Side-chain replacements in a nanobody designed against a Chloroflexota phage protein

Our target was a phage protein from Chloroflexota, or possibly one domain of it: MSVQENVLRAAEDGIKTLLNQAFAEKFTFDPITVEATIDHYGEDNLNIVVVYDGDCNQLDPEKLNRVSTELASILAVFGFHNMPTESYIDKKEYPEWVALMSQAPWEQED

The binder began as this nanobody, numbered sequentially rather than by an antibody scheme: QVQLQESGGGLVQPGGSLRLSCAASGTISSIILMGWYRQAPGKERELVASIFISGNTFYAESVEGRFTISRDNVKNTLYLQMNSLKPEDTAMYYCRDDVRGSWGQGTQVTVSS

A model of the two together, with the target as the first chain:
Amino acid sequence: MSVQENVLRAAEDGIKTLLNQAFAEKFTFDPITVEATIDHYGEDNLNIVVVYDGDCNQLDPEKLNRVSTELASILAVFGFHNMPTESYIDKKEYPEWVALMSQAPWEQED
Amino acid sequence: QVQLQESGGGLVQPGGSLRLSCAASGTISSIILMGWYRQAPGKERELVASIFISGNTFYAESVEGRFTISRDNVKNTLYLQMNSLKPEDTAMYYCRDDVRGSWGQGTQVTVSS
Repeated sequence: MSVQENVLRAAEDGIKTLLNQAFAEKFTFDPITVEATIDHYGEDNLNIVVVYDGDCNQLDPEKLNRVSTELASILAVFGFHNMPTESYIDKKEYPEWVALMSQAPWEQED
Repeated sequence: QVQLQESGGGLVQPGGSLRLSCAASGTISSIILMGWYRQAPGKERELVASIFISGNTFYAESVEGRFTISRDNVKNTLYLQMNSLKPEDTAMYYCRDDVRGSWGQGTQVTVSS
């Protein structure tokens, strides 16, 4: 198993669990997608997209920051030290978001 | 905060087996990632194996195929089954809650040459 595969699995398992613990039963977080990227320095990074269902006014930014910090601790166990890019999409807006993303394709790496 | 206590270490001949246990004084059912680490004299502490709450596992290359990590969330216990032990496995073994950074006190494993 490669280091990158472990990092992807750790990010997916980690962020899902951290979000559910931080927000109890007030939100659902589904789907969660984690994709490997490579930055312009040739270093691995992650792009994480989280679709949430719940009252957006209760999506506390301080709790989200703590989720990101604890995720970084998990990823560090596997040698990953960059901060992932995280996007949080309201489930009601997700179909429009998907349509928009398909109209502006970017190729970040070969 | 979870308190962790290792047990099951001891003296064993090369090729032998040991099973380590890590008992938690609080629930581990919410602990996302737990791991076993080891530290030989004069060396840095190193990751041996990790297990996610999902059941997904990771092993250091030096122990893959010989060691098996498992967790029992009902008993709040983390296990490390160590087979085909080698003198190089001699170390103090620690369990850890990798999110909170909590460590157990360690249990000594000695594989006689």

The site was helical. Target residues A10, L18, I74, V77 and F78 offered nonpolar surface, alongside polar R9, D13, T17, Q21 and E70. Nothing here was measured: the structures were predicted, and each outcome came from comparing computed interfaces.

We begin with S30->V in the binder's CDR1, for which no real effect on affinity was expected. The serine's backbone had hydrogen-bonded to target Q21, which valine only grazed. New contacts from CDR2 to target D13 and G14 may have compensated. The starting design remained the running best.

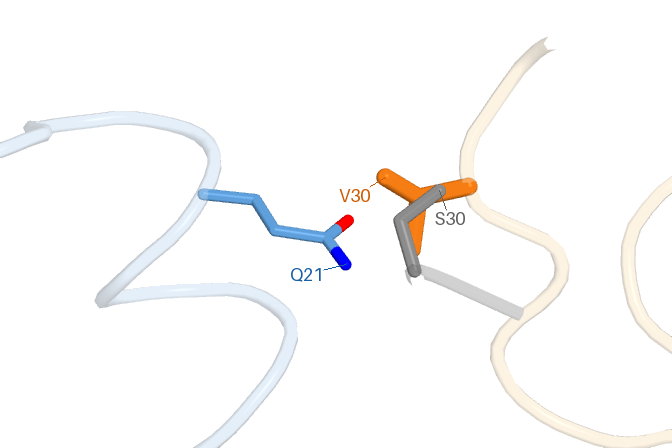
S30->V beside target Q21, with the old side chain gray, the new one orange and the target blue. Dashes in these pictures mark polar contacts in a single prediction; the discussion ignores those that don't recur across predictions.

Under S30->D/I32->S/S54->D, predicted binding was far worse, and the mutant could not be placed reliably. Binder I32 had rested against target T17, L18 and I74, while binder S54 had hydrogen-bonded to target D13. Losing nonpolar surface and setting one carboxylate beside another were both plausible costs.

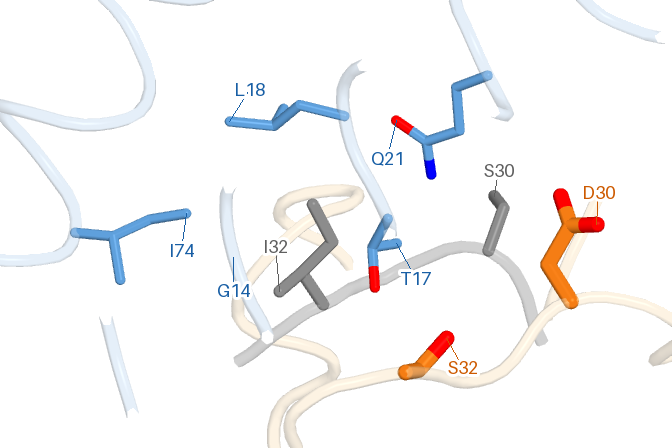
I32->S and S30->D with target T17, L18, Q21 and I74.

With S50->I/T57->Q/F58->L, the nanobody was expected to bind far less avidly. No dependable arrangement emerged. Binder F58 had lain against target N6 and F78, and the backbone of binder T57 had bonded to target R9. Binder S50 had just reached target V77 and F78, so a bulkier isoleucine might have crowded them.

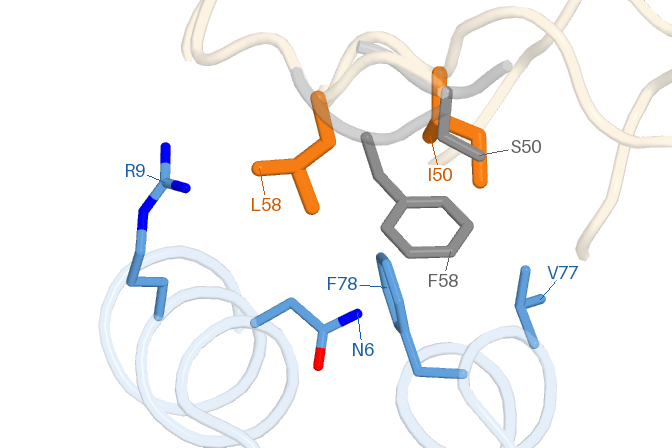
F58->L and S50->I with target N6, R9, V77 and F78.

In the presence of I32->P/D98->H/V99->I, modelled binding appeared enhanced, and this mutant became the running best. Proline kept only target T17, histidine exchanged target V77 for I74 and a hydrogen bond to E70, and isoleucine stayed against E70. Elsewhere, binder L47 reached target F78 and binder I53 reached target T17. No single replacement could take the credit.

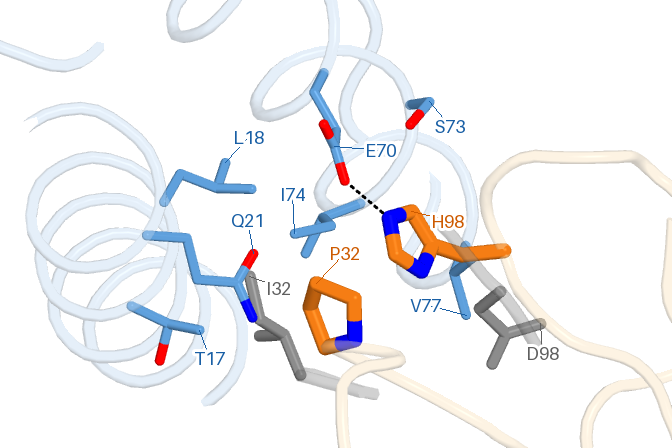
I32->P and D98->H with target T17, L18, E70, I74 and V77.

Under the reversion H98->D, predicted affinity went up. Aspartate gave up the hydrogen bond to target E70 and the contact with I74, and returned to V77. The histidine's bond had evidently not been enough to make it the preferred residue. The running best now carried just I32->P/V99->I.

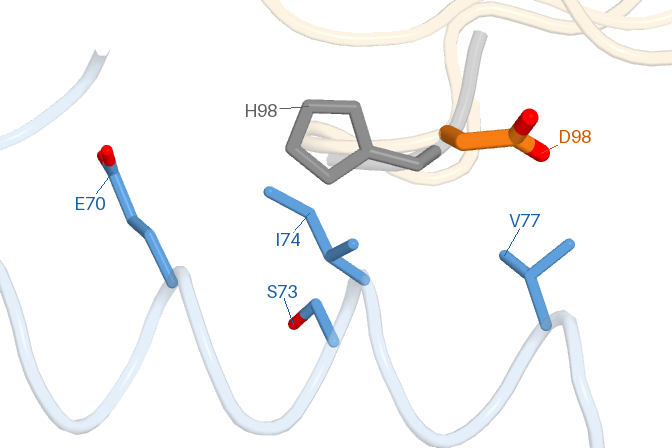
H98->D with target E70, S73, I74 and V77.

The computed effect of F52->I/I53->L/S54->N on affinity was strongly detrimental. The ring of binder F52 had spanned target A10, D13, I74 and F78, whereas isoleucine reached only D13. Asparagine lost the serine's hydrogen bond to target D13. Leucine added contact with target Q21, apparently too little to compensate.

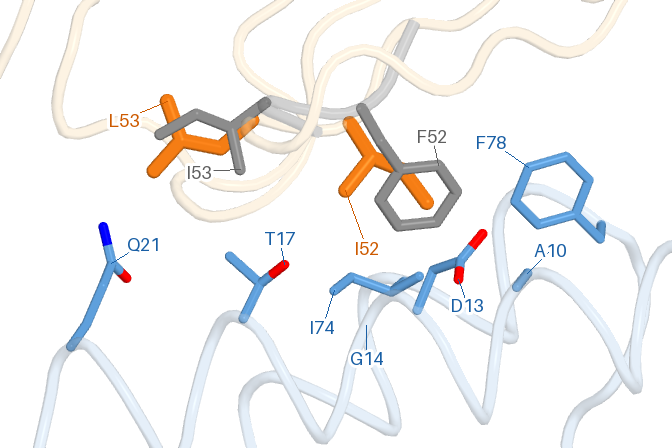
F52->I and I53->L with target A10, D13, T17, Q21, I74 and F78.

Under T57->K, predicted binding was essentially unaffected, and the lysine was not kept. Threonine had by now only brushed target R9, and lysine found no lasting partner, suggesting a peripheral position.

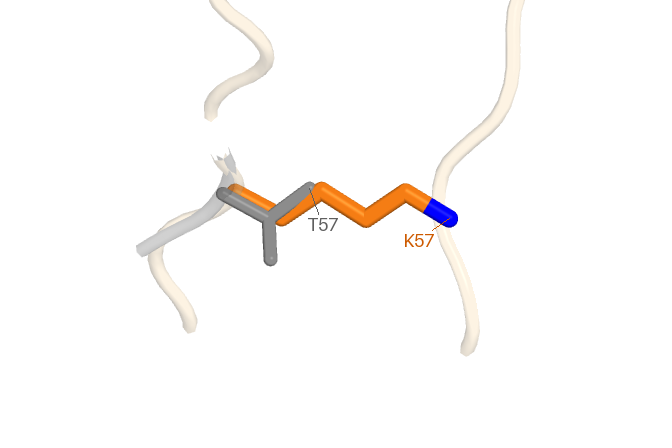
T57->K, with no target residue near enough to draw.

With P32->I/F52->L/I99->V, the nanobody was predicted to bind much less avidly. Isoleucine added contact with target I74, and valine kept target E70 and I74. The visible loss lay at binder position 52, where leucine left target I74 and F78 and scarcely reached A10 and D13. Being nonpolar seemed insufficient there without the reach.

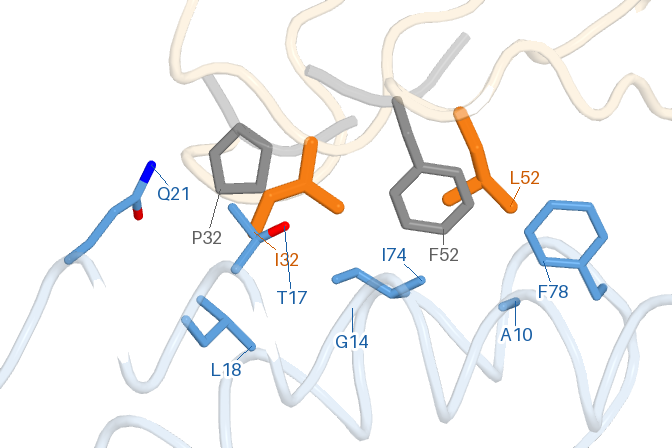
P32->I and F52->L with target A10, T17, L18, I74 and F78.

In the presence of S30->R/P32->I/I99->V, modelled binding appeared diminished. Arginine kept the backbone bond to target Q21, both it and isoleucine leaned on that glutamine, and valine retained its position's partners, so contacts did not explain the decline. The mutant did undo both retained replacements, consistent with that pair being useful.

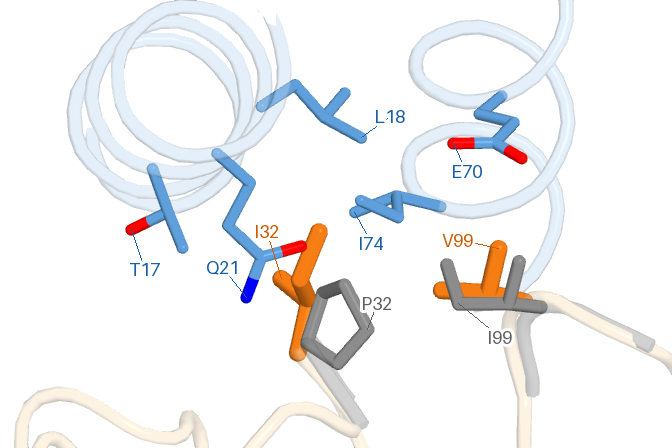
P32->I and I99->V with target T17, L18, Q21, E70 and I74.

Under S30->A/L33->F/F58->K, computed affinity went down. Alanine preserved the backbone bond to target Q21, and phenylalanine met target I74, V77 and F78 as leucine had. Lysine traded target N6 for V77 while keeping F78. A charge beside that nonpolar patch may have been costly, as may the larger ring at binder position 33.

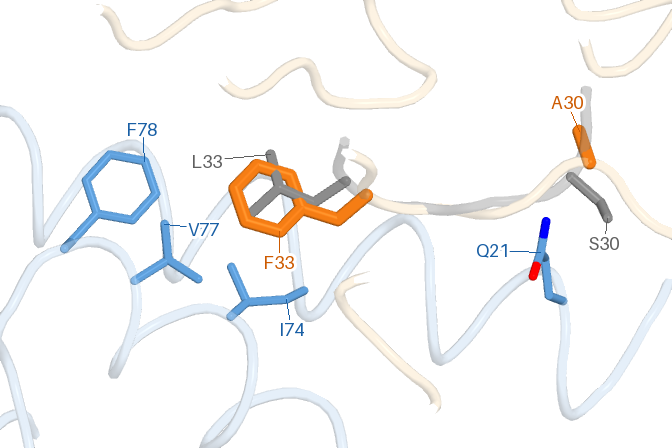
L33->F and S30->A with target Q21, I74, V77 and F78.

For S30->V/L33->N/F52->L, the expected effect on affinity was severely detrimental, with no trustworthy docking. Binder L33 and F52 had both covered target I74 and F78. A polar amide and a shorter side chain probably served that oily surface poorly, whereas the valine alone had earlier made little difference.

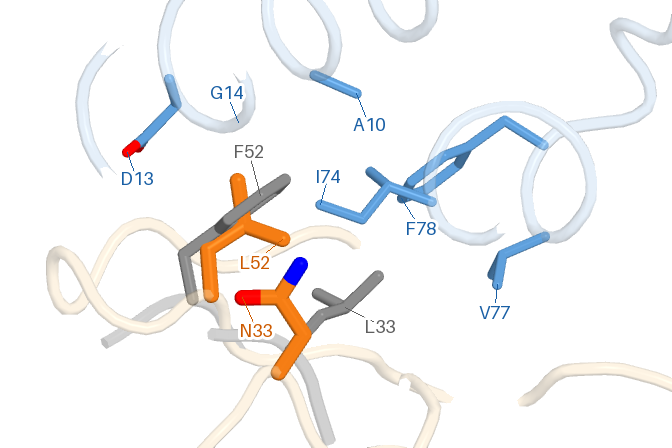
F52->L and L33->N laid onto the earlier design's pose, with target A10, I74, V77 and F78.

Under F52->M, predicted binding was about the same, and the running best stood. Methionine kept only target D13 among the ring's partners, while the backbone of binder T57 gained a hydrogen bond to target R9. Isoleucine had shown the same pattern in a much poorer mutant, so these contacts alone could not account for the outcomes.

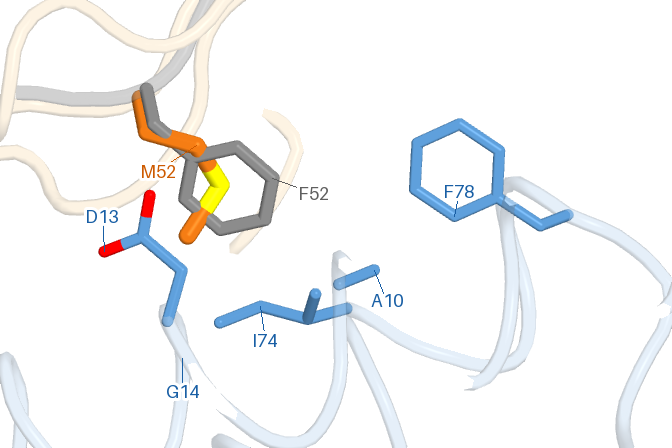
F52->M with target A10, D13, G14, I74 and F78.

With P32->I/F52->Y/F58->Y, the nanobody was expected to bind far less avidly, and its placement became uncertain. Each tyrosine added a hydroxyl to a ring that had touched target F78. Burying one without a partner, perhaps at binder position 52, could have hurt, but the proline was lost too.

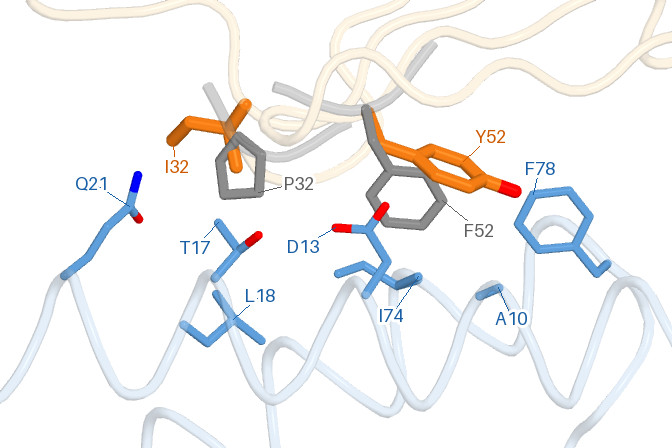
F52->Y and P32->I laid onto the earlier design's pose, with target D13, T17, L18, I74 and F78.

In the presence of F58->Y/D98->E/I99->V, computed binding appeared diminished. Tyrosine still met target N6 and F78, glutamate target V77, and valine target E70 and I74. These were conservative replacements with unchanged partners, and the contacts offered no explanation.

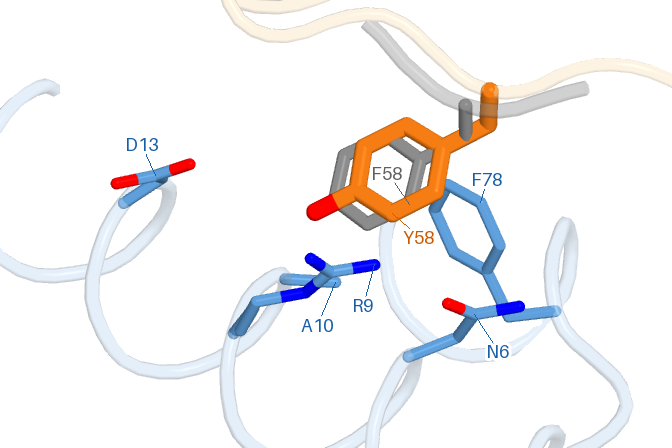
F58->Y with target N6, R9, A10, D13 and F78.

Under F52->M/T57->F/F58->V, predicted affinity went up, giving a new running best. This time methionine spanned target A10, D13, I74 and F78. Valine held target F78, which the new phenylalanine only skimmed, and binder S54 stayed against target D13 without its hydrogen bond. Since methionine alone had been neutral, the gain seemed to need one or both accompanying replacements, perhaps to let its flexible chain settle.

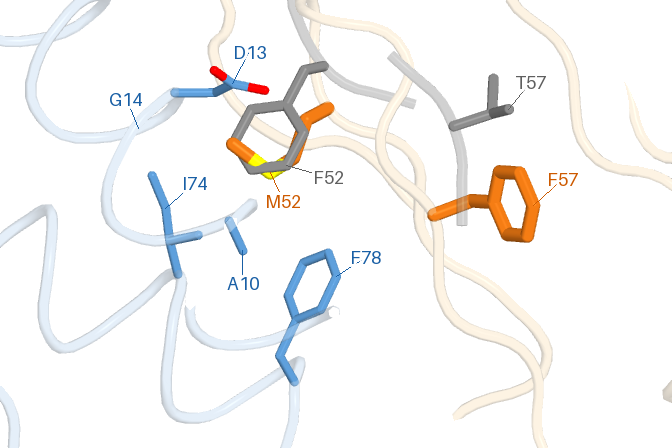
F52->M and T57->F with target A10, D13, I74 and F78.

The predicted effect of S30->Y/M52->F/N56->L was heavily detrimental. Tyrosine lost the backbone bond to target Q21, and leucine exchanged the hydrogen bond to target D13 for contacts with R9, A10 and F78. Phenylalanine lay against target G14 and T17 instead of A10 and F78, possibly displaced by the leucine. Binder S54 regained its bond to target D13, but binder P32 lost target L18.

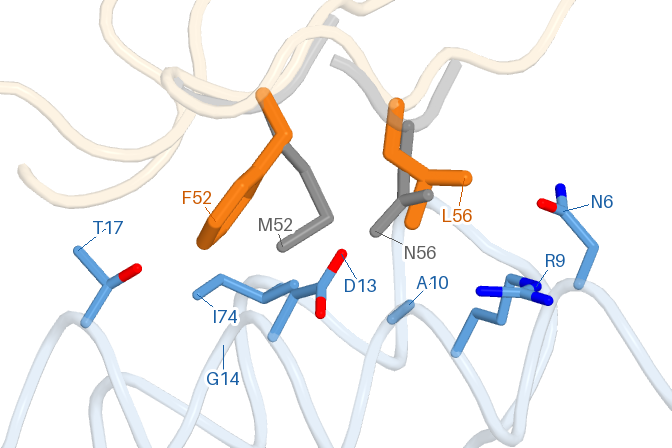
M52->F and N56->L with target R9, A10, D13, G14, T17 and I74.

The best design overall carried I32->P/F52->M/T57->F/F58->V/V99->I. It had a confidently modelled interface and was predicted to bind far better than the start: QVQLQESGGGLVQPGGSLRLSCAASGTISSIPLMGWYRQAPGKERELVASIMISGNFVYAESVEGRFTISRDNVKNTLYLQMNSLKPEDTAMYYCRDDIRGSWGQGTQVTVSS

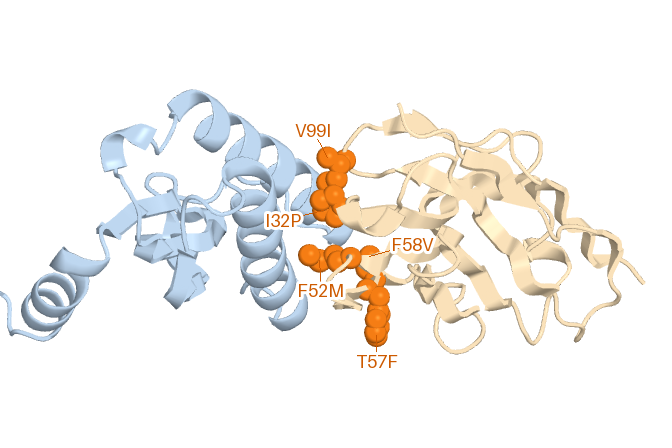
The final complex, with the target pale blue, the binder pale orange and side chains differing from the start as orange spheres.

So what did this target want? The predictions favored nonpolar cover for target I74, V77 and F78, supplied by binder L33, L47 and a side chain with reach at 52, either methionine or phenylalanine. They favored binder P32 and I99 as a pair, the first against target T17 and L18 and the second against target E70 and I74. Binder F57 and V58 were favored in company with M52, and aspartate was preferred to histidine at 98.

On the polar side, the favored design kept binder S54 and N56 at target D13, and the backbone bond from binder S30 to target Q21. The warnings were less certain, because they came from combined replacements. The predictions leaned against an acid facing target D13, polar or charged groups over the nonpolar patch, added bulk at binder position 50, and leucine, isoleucine or tyrosine at 52.